# Reading a nanobody interface, one mutation at a time

The starting design is a 119-residue nanobody (VHH) with no reliable modeled position on its target, the UPF0250 protein HKO88_09215 from a Xanthomonadales bacterium. Every structure and binding outcome here is a prediction from modeled complexes, not a measurement.

Target (possibly one domain of the protein): MASVNPPKNTQNEQETLFEFPCKFPVKAMGRDEKSLEALVTGIVLRHAELWMDEPVTTIPSSSGTYLSVTVTIEATSKPQLDRIYQDLTDCEQVLIAL

Starting design: QVQLVESGGGLVQAGGSLRLSCAASGSTFGVLIEGWYRQAPGKQRELVATIAIGGKTEYADSVKGRFTISRDNAKNTVYLQMNSLKPEDTAVYYCRHLKWEGGRLIDYWGQGTQVTVSS

Predicted complex (target, then binder):
Amino acid sequence: MASVNPPKNTQNEQETLFEFPCKFPVKAMGRDEKSLEALVTGIVLRHAELWMDEPVTTIPSSSGTYLSVTVTIEATSKPQLDRIYQDLTDCEQVLIAL
Amino acid sequence: QVQLVESGGGLVQAGGSLRLSCAASGSTFGVLIEGWYRQAPGKQRELVATIAIGGKTEYADSVKGRFTISRDNAKNTVYLQMNSLKPEDTAVYYCRHLKWEGGRLIDYWGQGTQVTVSS
């Protein structure tokens, strides 16, 4: 890994998408269990800090079986985001990371 | 709006197989999780299987190894392959979509299809 690293030698894409640091709402969804919020929060904050101390928020599904957890972070690079999303995807309790 | 229509139910002998289909029409933009639930007479509706937009699946313990959920994205159709059916699988099976819509997680349900497993 090394390898999804920093901007590479072909960093000709100084595209309009390079806007770090930025406010980034990381969303993860899974079963509506009390552990889900803590798991998602722990994963995300292992790699990032909250944006302006915004609280972690949750939205249950209308039937109450699923929960969406949003952790809004200060995103500092694409590799940081990639690491967050990989860890969320590896978490069994996380069905969707957006 | 999403409209869900289940098909493929019926009467089958124990040990047999059925394949349920759930066809979705209307806008499926924002659908995140699709699944099957079932309700036997006098019992609460229970989860059978789900498949998330990223491909992760979940199964109730009672159906693991016997049922398989899958999705055909081109047809906006979710399938439940049910093998080794048992009388306790007898129930009305409902298709469910969980959709992100207007800042909320909204459930859509189909009308249900009856599965009856004779001993």
């Amino acid at each position: 890994m090394a390898s999804v690293n920093p901007p590479k030698n072909t960093q000709n894409e100084q595209e309009t998408l390079f806007e770090f640091p930025c406010k980034f709402p990381v969303k993860a969804m899974g079963r509506d269990e009390k552990s889900l919020e803590a798991l998602v929060t722990g994963i995300v904050l292992r790699h990032a800090e909250l944006w302006m101390d915004e609280p972690v928020t949750t939205i249950p599904s209308s039937s109450g079986t699923y929960l969406s957890v949003t952790v809004t972070i200060e995103a500092t690079s694409k590799p940081q985001l990639d690491r967050i999303y990989q860890d969320l995807t590896d978490c069994e309790q996380v069905l969707i990371a957006l | 709006q999403v409209q869900l229509v289940e098909s493929g139910g019926g009467l089958v002998q124990a040990g047999g197989s059925l394949r349920l289909s759930c066809a979705a029409s209307g806008s499926t933009f924002g659908v995140l999780i699709e699944g099957w639930y079932r309700q036997a007479p006098g019992k609460q509706r229970e989860l059978v299987a789900t498949i998330a937009i990223g491909g992760k699946t979940e199964y109730a313990d009672s159906v693991k190894g016997r049922f398989t959920i899958s999705r055909d994205n081109a047809k906006n159709t979710v399938y439940l392959q049910m093998n080794s059916l048992k009388p306790e699988d007898t129930a009305v099976y409902y298709c469910r979509h969980l959709k992100w819509e207007g800042g909320r997680l909204i459930d859509y349900w189909g009308q249900g299809t009856q599965v009856t497993v004779s001993s």

Residues are numbered sequentially along each chain, not by an antibody scheme. Each round tests a mutation against the working design, meaning the best so far.

## Round 1: p.Arg104Leu

Arg104 lies in the binder's CDR3, and without a settled pose its contacts are unknown. As a result of p.Arg104Leu, predicted affinity is gained, and this variant becomes the working design.

Leu104 makes no consistent contact with the target, so contacts do not explain the gain. Removing a flexible, charged side chain may help the loop indirectly.

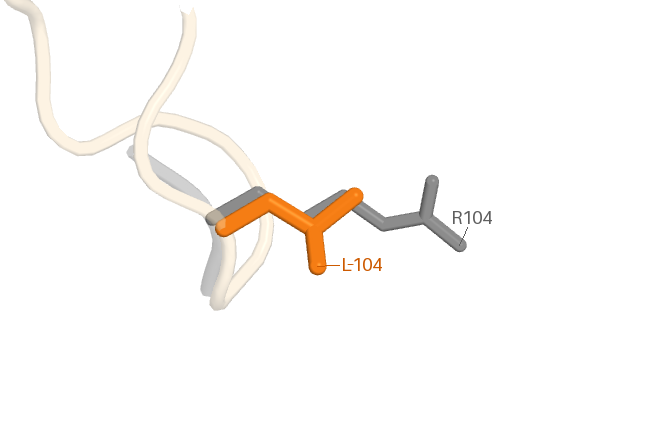
In this close-up of p.Arg104Leu, the old side chain is gray and the new one orange, with no target residue near enough to appear in blue. In every panel, a dashed line is a polar contact in that particular model; only those that persist from model to model count as bonds in the text.

## Round 2: p.Leu105His

Next door, Leu105 rests against the target's Met29, Ile59, Pro60, Ser61 and Ser68, and shares a backbone hydrogen bond with target Ser62. Should p.Leu105His be adopted, the target is expected to be held more weakly, so the leucine stays.

The variant has no dependable pose. A flat, polar imidazole probably suits this partly hydrophobic patch less well than a branched hydrocarbon.

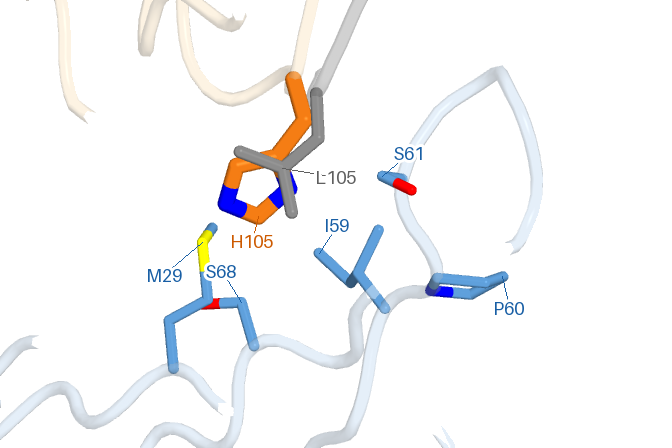
The p.Leu105His site is shown with target Met29, Ile59, Pro60, Ser61 and Ser68.

## Round 3: p.Asp107Tyr

Asp107, also in CDR3, hydrogen-bonds to target Ser62 and Ser63, reaching both side chains and backbone. The p.Asp107Tyr variant's predicted affinity decreases sharply, and it is discarded.

No reliable pose emerges. A compact carboxylate can accept hydrogen bonds from several directions in a serine-rich loop, an arrangement tyrosine is unlikely to reproduce.

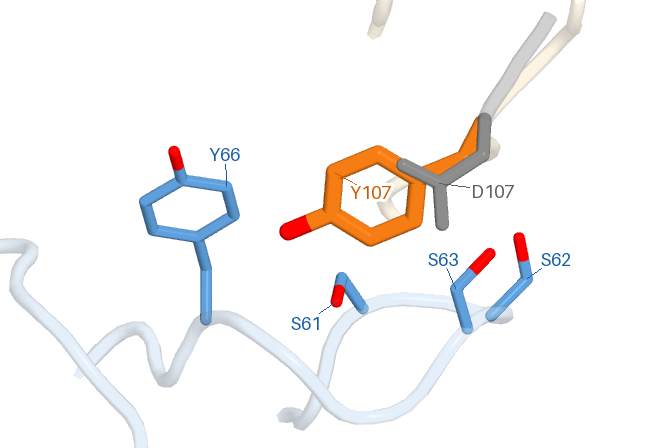
The p.Asp107Tyr variant is laid onto the earlier design's pose, beside target Ser61, Ser62, Ser63 and Tyr66.

## Round 4: p.Thr57Leu

Thr57, in CDR2, has no lasting contact with the target. With p.Thr57Leu, modeled affinity is neither gained nor lost, and the working design stands.

Leu57 stays clear of the target too. Binder Glu58 gains packing on target Arg31 while binder Leu105 loses it on target Ile59. Extra hydrophobic surface presumably offers little where it has no partner.

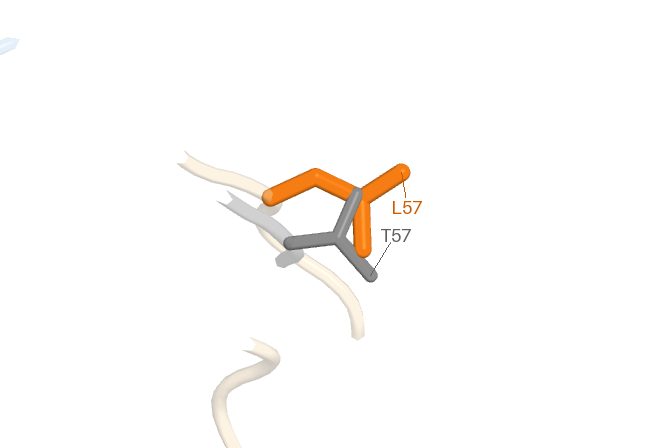
The p.Thr57Leu site has no target residue close enough to be drawn.

## Round 5: p.Ala52Val

Ala52 of CDR2 sits against Ile96 on a target strand. Should p.Ala52Val be adopted, the model has the target held about equally tightly, so alanine is retained.

Val52 touches the same isoleucine, while binder Lys56 loses its hydrogen bonds to the backbone of target Thr89, Cys91 and Val94. Any benefit from the larger side chain may be offset by that disturbance.

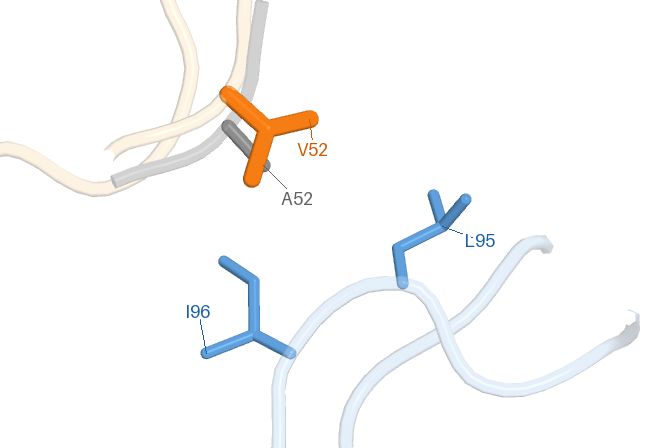
Target Leu95 and Ile96 appear beside the p.Ala52Val site.

## Round 6: p.Glu58Thr

Glu58, in CDR2, forms a salt bridge with target Arg31 and leans on target Leu95. The p.Glu58Thr variant's computed affinity decreases, and the mutation is dropped.

The complex no longer settles into a trustworthy pose. Threonine is neutral, so the likely cost is the missing negative charge opposite the arginine.

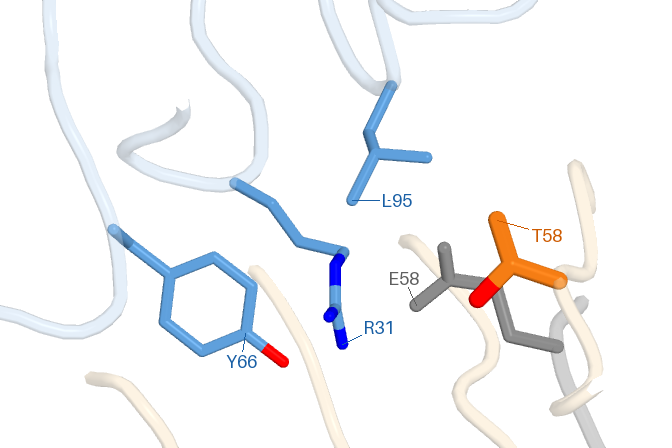
The p.Glu58Thr site is drawn with target Arg31, Tyr66 and Leu95.

## Round 7: p.Trp100His

Trp100 of CDR3 lies against Ile59 on a target strand. As a result of p.Trp100His, predicted affinity is lost, and tryptophan remains.

The variant's placement is uncertain. Histidine keeps an aromatic ring but is smaller and more polar, so it probably covers the isoleucine less effectively.

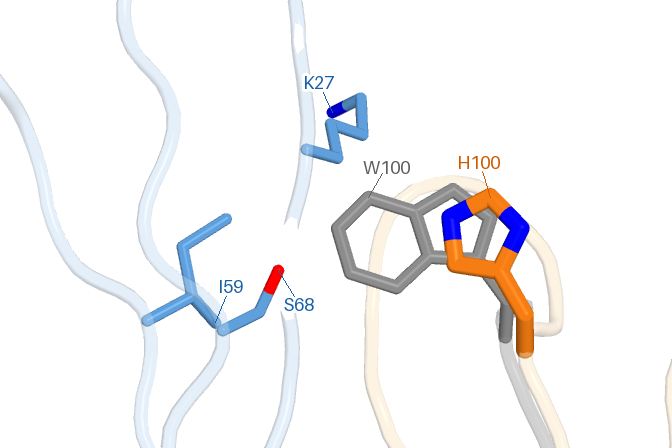
Target Lys27, Ile59 and Ser68 are shown near p.Trp100His.

## Round 8: p.Thr50Ile

Thr50, in CDR2, only grazes target Tyr66. With p.Thr50Ile in place, the target is expected to be held about as tightly as before, and the mutation is not kept.

Ile50 packs against target Leu95. The pairing is chemically sensible, but a new contact need not bring a net gain.

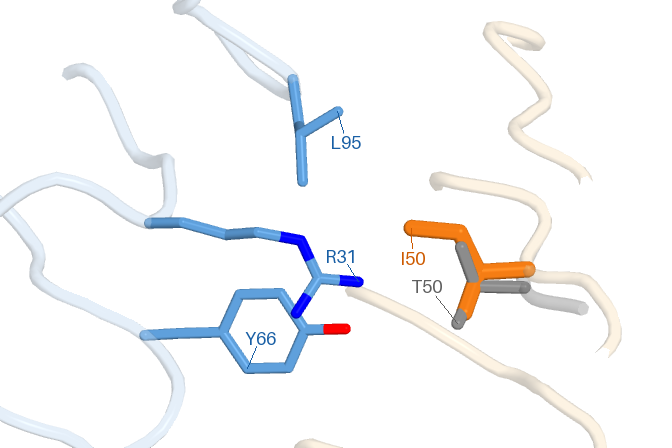
The p.Thr50Ile site is shown among target Arg31, Tyr66 and Leu95.

## Round 9: p.Trp100Leu

We return to binder Trp100 and its contact with target Ile59. The p.Trp100Leu variant's modeled affinity decreases, leaving the working design unchanged.

Again the pose is unresolved. Histidine offers aromaticity and leucine hydrophobicity, yet neither replaces tryptophan, which suggests that the breadth of the indole ring matters.

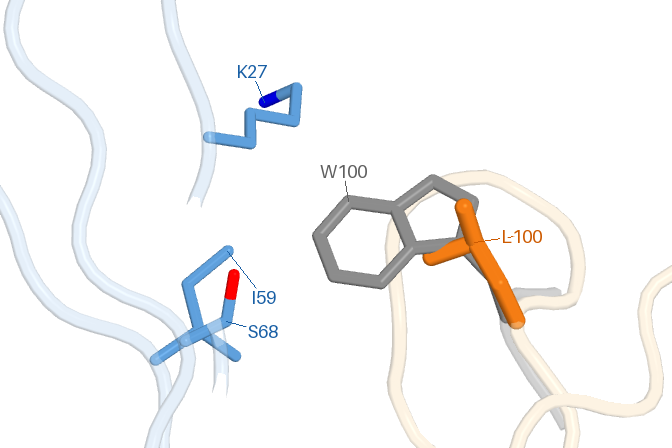
The p.Trp100Leu site appears with target Lys27, Ile59 and Ser68.

## Round 10: p.Leu32Met

Leu32, in CDR1, nestles against target Met29 and Ile96. As a result of p.Leu32Met, computed affinity falls, so leucine stays.

The model cannot place this variant reliably. Both residues are hydrophobic, but the unbranched, more flexible methionine may present a less definite shape to the target's strands.

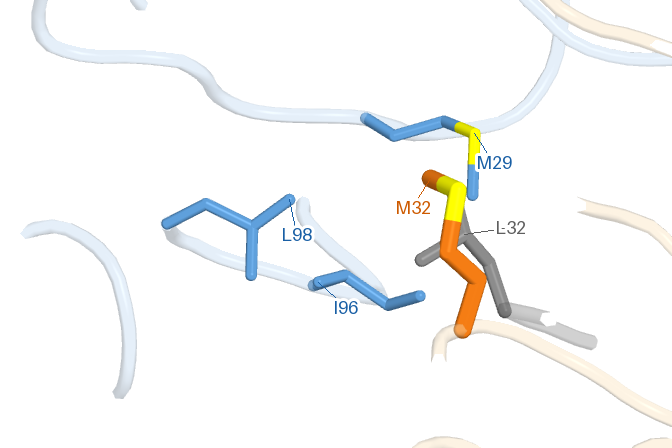
Target Met29, Ile96 and Leu98 are drawn around p.Leu32Met.

## Round 11: p.Arg96Asn

Binder Arg96, at the base of CDR3, hydrogen-bonds to target Thr65 and packs against Thr65 and Tyr66. Should p.Arg96Asn be adopted, the target is predicted to be held far more tightly. It joins p.Arg104Leu in the working design.

Asn96 hydrogen-bonds to target Tyr66. Binder Tyr37 now packs on target Thr65, and binder Ala52 on target Leu95. Some CDR3 contacts lapse: Trp100 with target Ile59, Leu105 with target Pro60, and Asp107's bond to the backbone of target Ser62. A short, neutral side chain plausibly lets the binder seat better than a bulky, charged one.

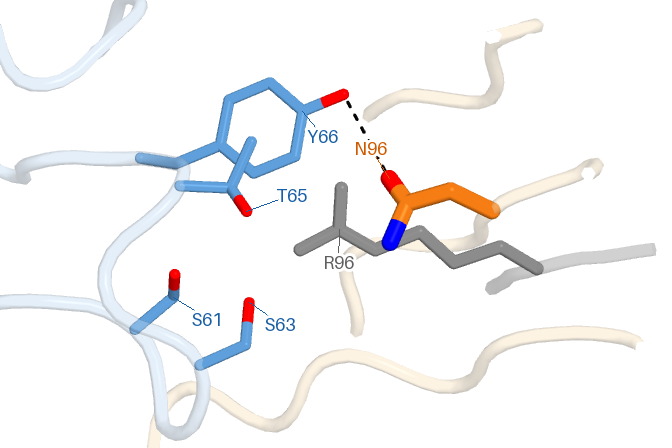
The p.Arg96Asn site is shown with target Ser61, Ser63, Thr65 and Tyr66.

## Round 12: p.Asp107Gly

Binder Asp107 now hydrogen-bonds to target Ser61 and Ser63, and through its own backbone to target Ser62. The p.Asp107Gly variant's predicted affinity decreases steeply, and aspartate is retained.

Gly107 keeps only the backbone bond. Binder Leu98 gains contact with target Ser61, but binder Ile33 leaves target Leu95, and binder Tyr37 leaves target Thr65 and Tyr66. Since both tyrosine and glycine fare badly, the carboxylate itself seems to be the anchor.

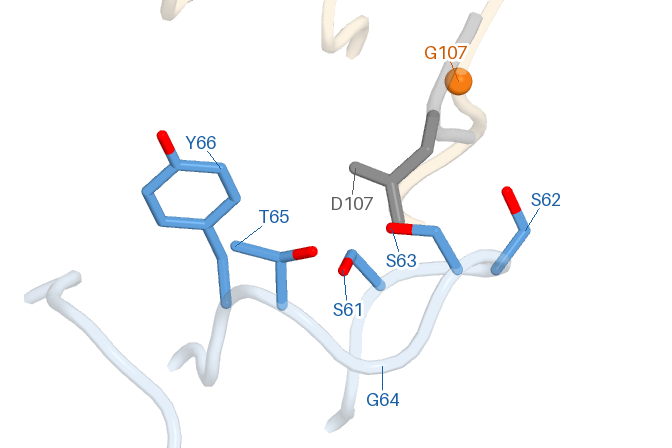
The p.Asp107Gly site is drawn beside the target stretch from Ser61 to Tyr66.

## Round 13: p.Ile53Thr

Ile53, in CDR2, packs against target Ile96. Following p.Ile53Thr, modeled affinity is neither gained nor lost, and the working design carries on.

Thr53 only brushes that isoleucine. The original contact is probably peripheral, since thinning it has so little effect.

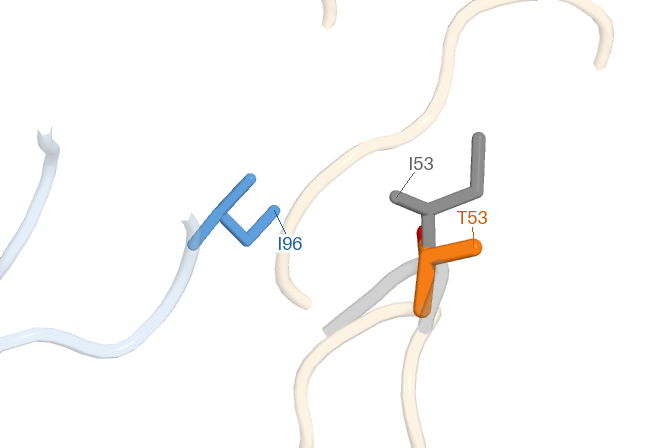
Target Ile96 is shown next to p.Ile53Thr.

## Round 14: p.Lys56Ala

Lys56 of CDR2 hydrogen-bonds to the backbone of target Thr89, Cys91 and Val94, and lies along target Leu95. Should p.Lys56Ala be adopted, the target is expected to be held more weakly, so lysine stays.

Ala56 has no steady contact. Binder Ala52 also loses target Leu95, and binder Glu58 loses its salt bridge to target Arg31. Lysine's amine suits the backbone carbonyls at a helix end, but round 5 loses those bonds without a net penalty, so the wider loosening of CDR2 probably contributes.

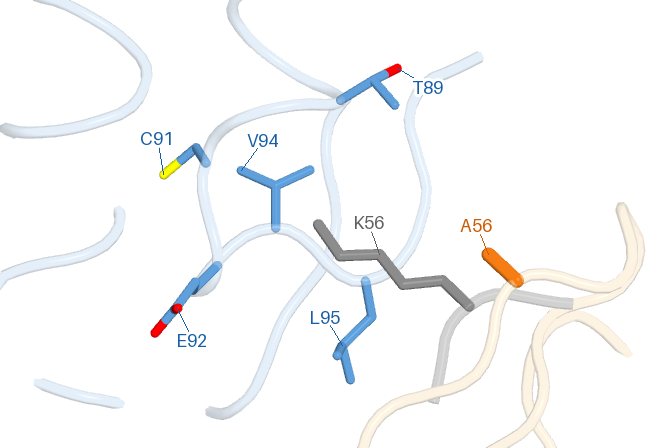
The p.Lys56Ala site appears with target Thr89, Cys91, Glu92, Val94 and Leu95.

## Round 15: p.Leu32Tyr

In the working design, binder Leu32 rests on target Met29. The p.Leu32Tyr variant's computed affinity is roughly maintained, and it is not carried forward.

Tyr32 covers target Met29 and Ile96. The binder's Glu58, Trp100 and Ile106 gain packing on target Arg31, Ile59 and Ser62, respectively, while binder Glu58 and Leu105 lose it on target Leu95 and Ser68. A rigid ring may serve better than methionine, though the two are tested in different working designs.

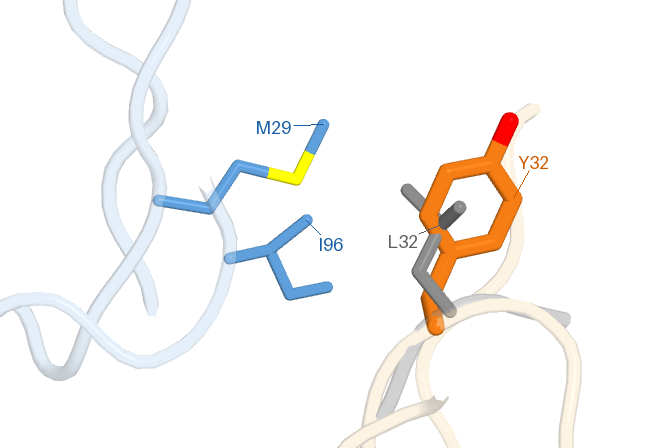
Target Met29 and Ile96 are drawn with p.Leu32Tyr.

## Round 16: p.Glu58Asp

Binder Glu58 still pairs with target Arg31 and touches target Leu95. As a result of p.Glu58Asp, predicted affinity rises greatly, and the mutation enters the working design.

Asp58 keeps both interactions, packs on Arg31 and hydrogen-bonds to target Tyr66. Binder Thr50 also bonds to that tyrosine, while binder Tyr37 and Asn96 release it. Tyr37 now hydrogen-bonds to target Thr65, which binder Leu47 also touches, and binder Ile33 leaves target Leu95. Read alongside p.Glu58Thr, this suggests that the charge is needed and is better placed on a shorter side chain.

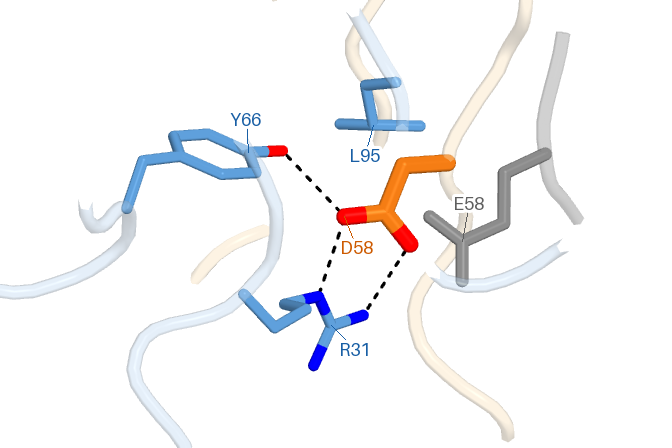
The p.Glu58Asp site is shown with target Arg31, Tyr66 and Leu95.

## Round 17: p.Leu32Gly

Binder Leu32 now packs against target Met29 and Leu98. Should p.Leu32Gly be adopted, the model has the target held far more weakly, so leucine remains.

Gly32 scarcely reaches target Ile96, and new contacts from binder Ile53 to target Ile96 and binder Trp100 to target Lys27 do not compensate. Taken together, the substitutions here suggest a need for well-shaped nonpolar bulk, which leucine and tyrosine both supply.

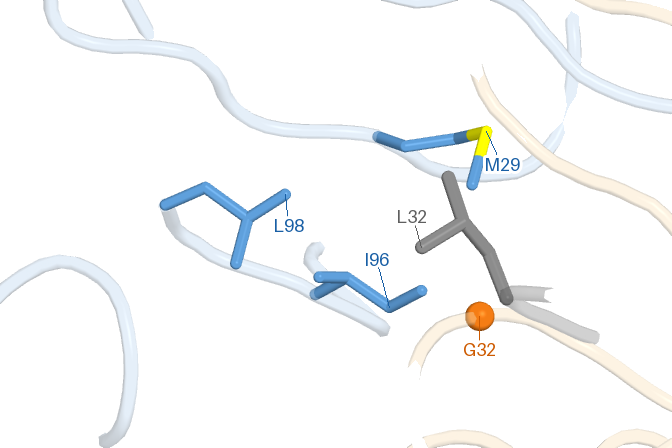
Target Met29, Ile96 and Leu98 appear around p.Leu32Gly.

## The resulting design: p.Glu58Asp/p.Arg96Asn/p.Arg104Leu

The best design overall comes from round 16. It has a confidently modeled interface and far stronger predicted binding than the starting design.

Final sequence: QVQLVESGGGLVQAGGSLRLSCAASGSTFGVLIEGWYRQAPGKQRELVATIAIGGKTDYADSVKGRFTISRDNAKNTVYLQMNSLKPEDTAVYYCNHLKWEGGLLIDYWGQGTQVTVSS

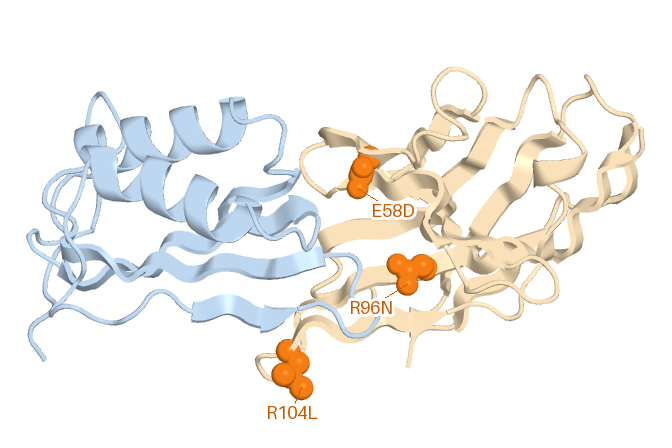
The whole final complex shows the target in pale blue and the binder in pale orange, with side chains that differ from the start as orange spheres.

## What this target wants from a binder

The predictions favor hydrophobic cover for the target's strands. Binder position 32 does well with leucine against target Met29 and Leu98, and tolerates tyrosine. Position 100 prefers tryptophan over target Ile59 and Ser68, and position 105 prefers leucine across target Met29 and the Ile59 to Ser61 stretch.

They also favor precisely placed charges: binder Asp107 at the target's serine loop, binder Asp58 beside target Arg31 and Tyr66, and binder Lys56 reaching the backbone of target Thr89, Cys91 and Val94. At binder positions 96 and 104, asparagine and leucine respectively do better than arginine, although Leu104 makes no steady contact. Framework residues Tyr37, Leu47 and Trp109 add contacts around target Ser63 and Thr65, but their importance is untested.

The substitutions tried at binder positions 50, 52, 53 and 57 make little predicted difference. The models argue against removing the carboxylates at 58 and 107, truncating Lys56, shrinking Trp100, putting histidine at 105, or placing glycine or methionine at 32.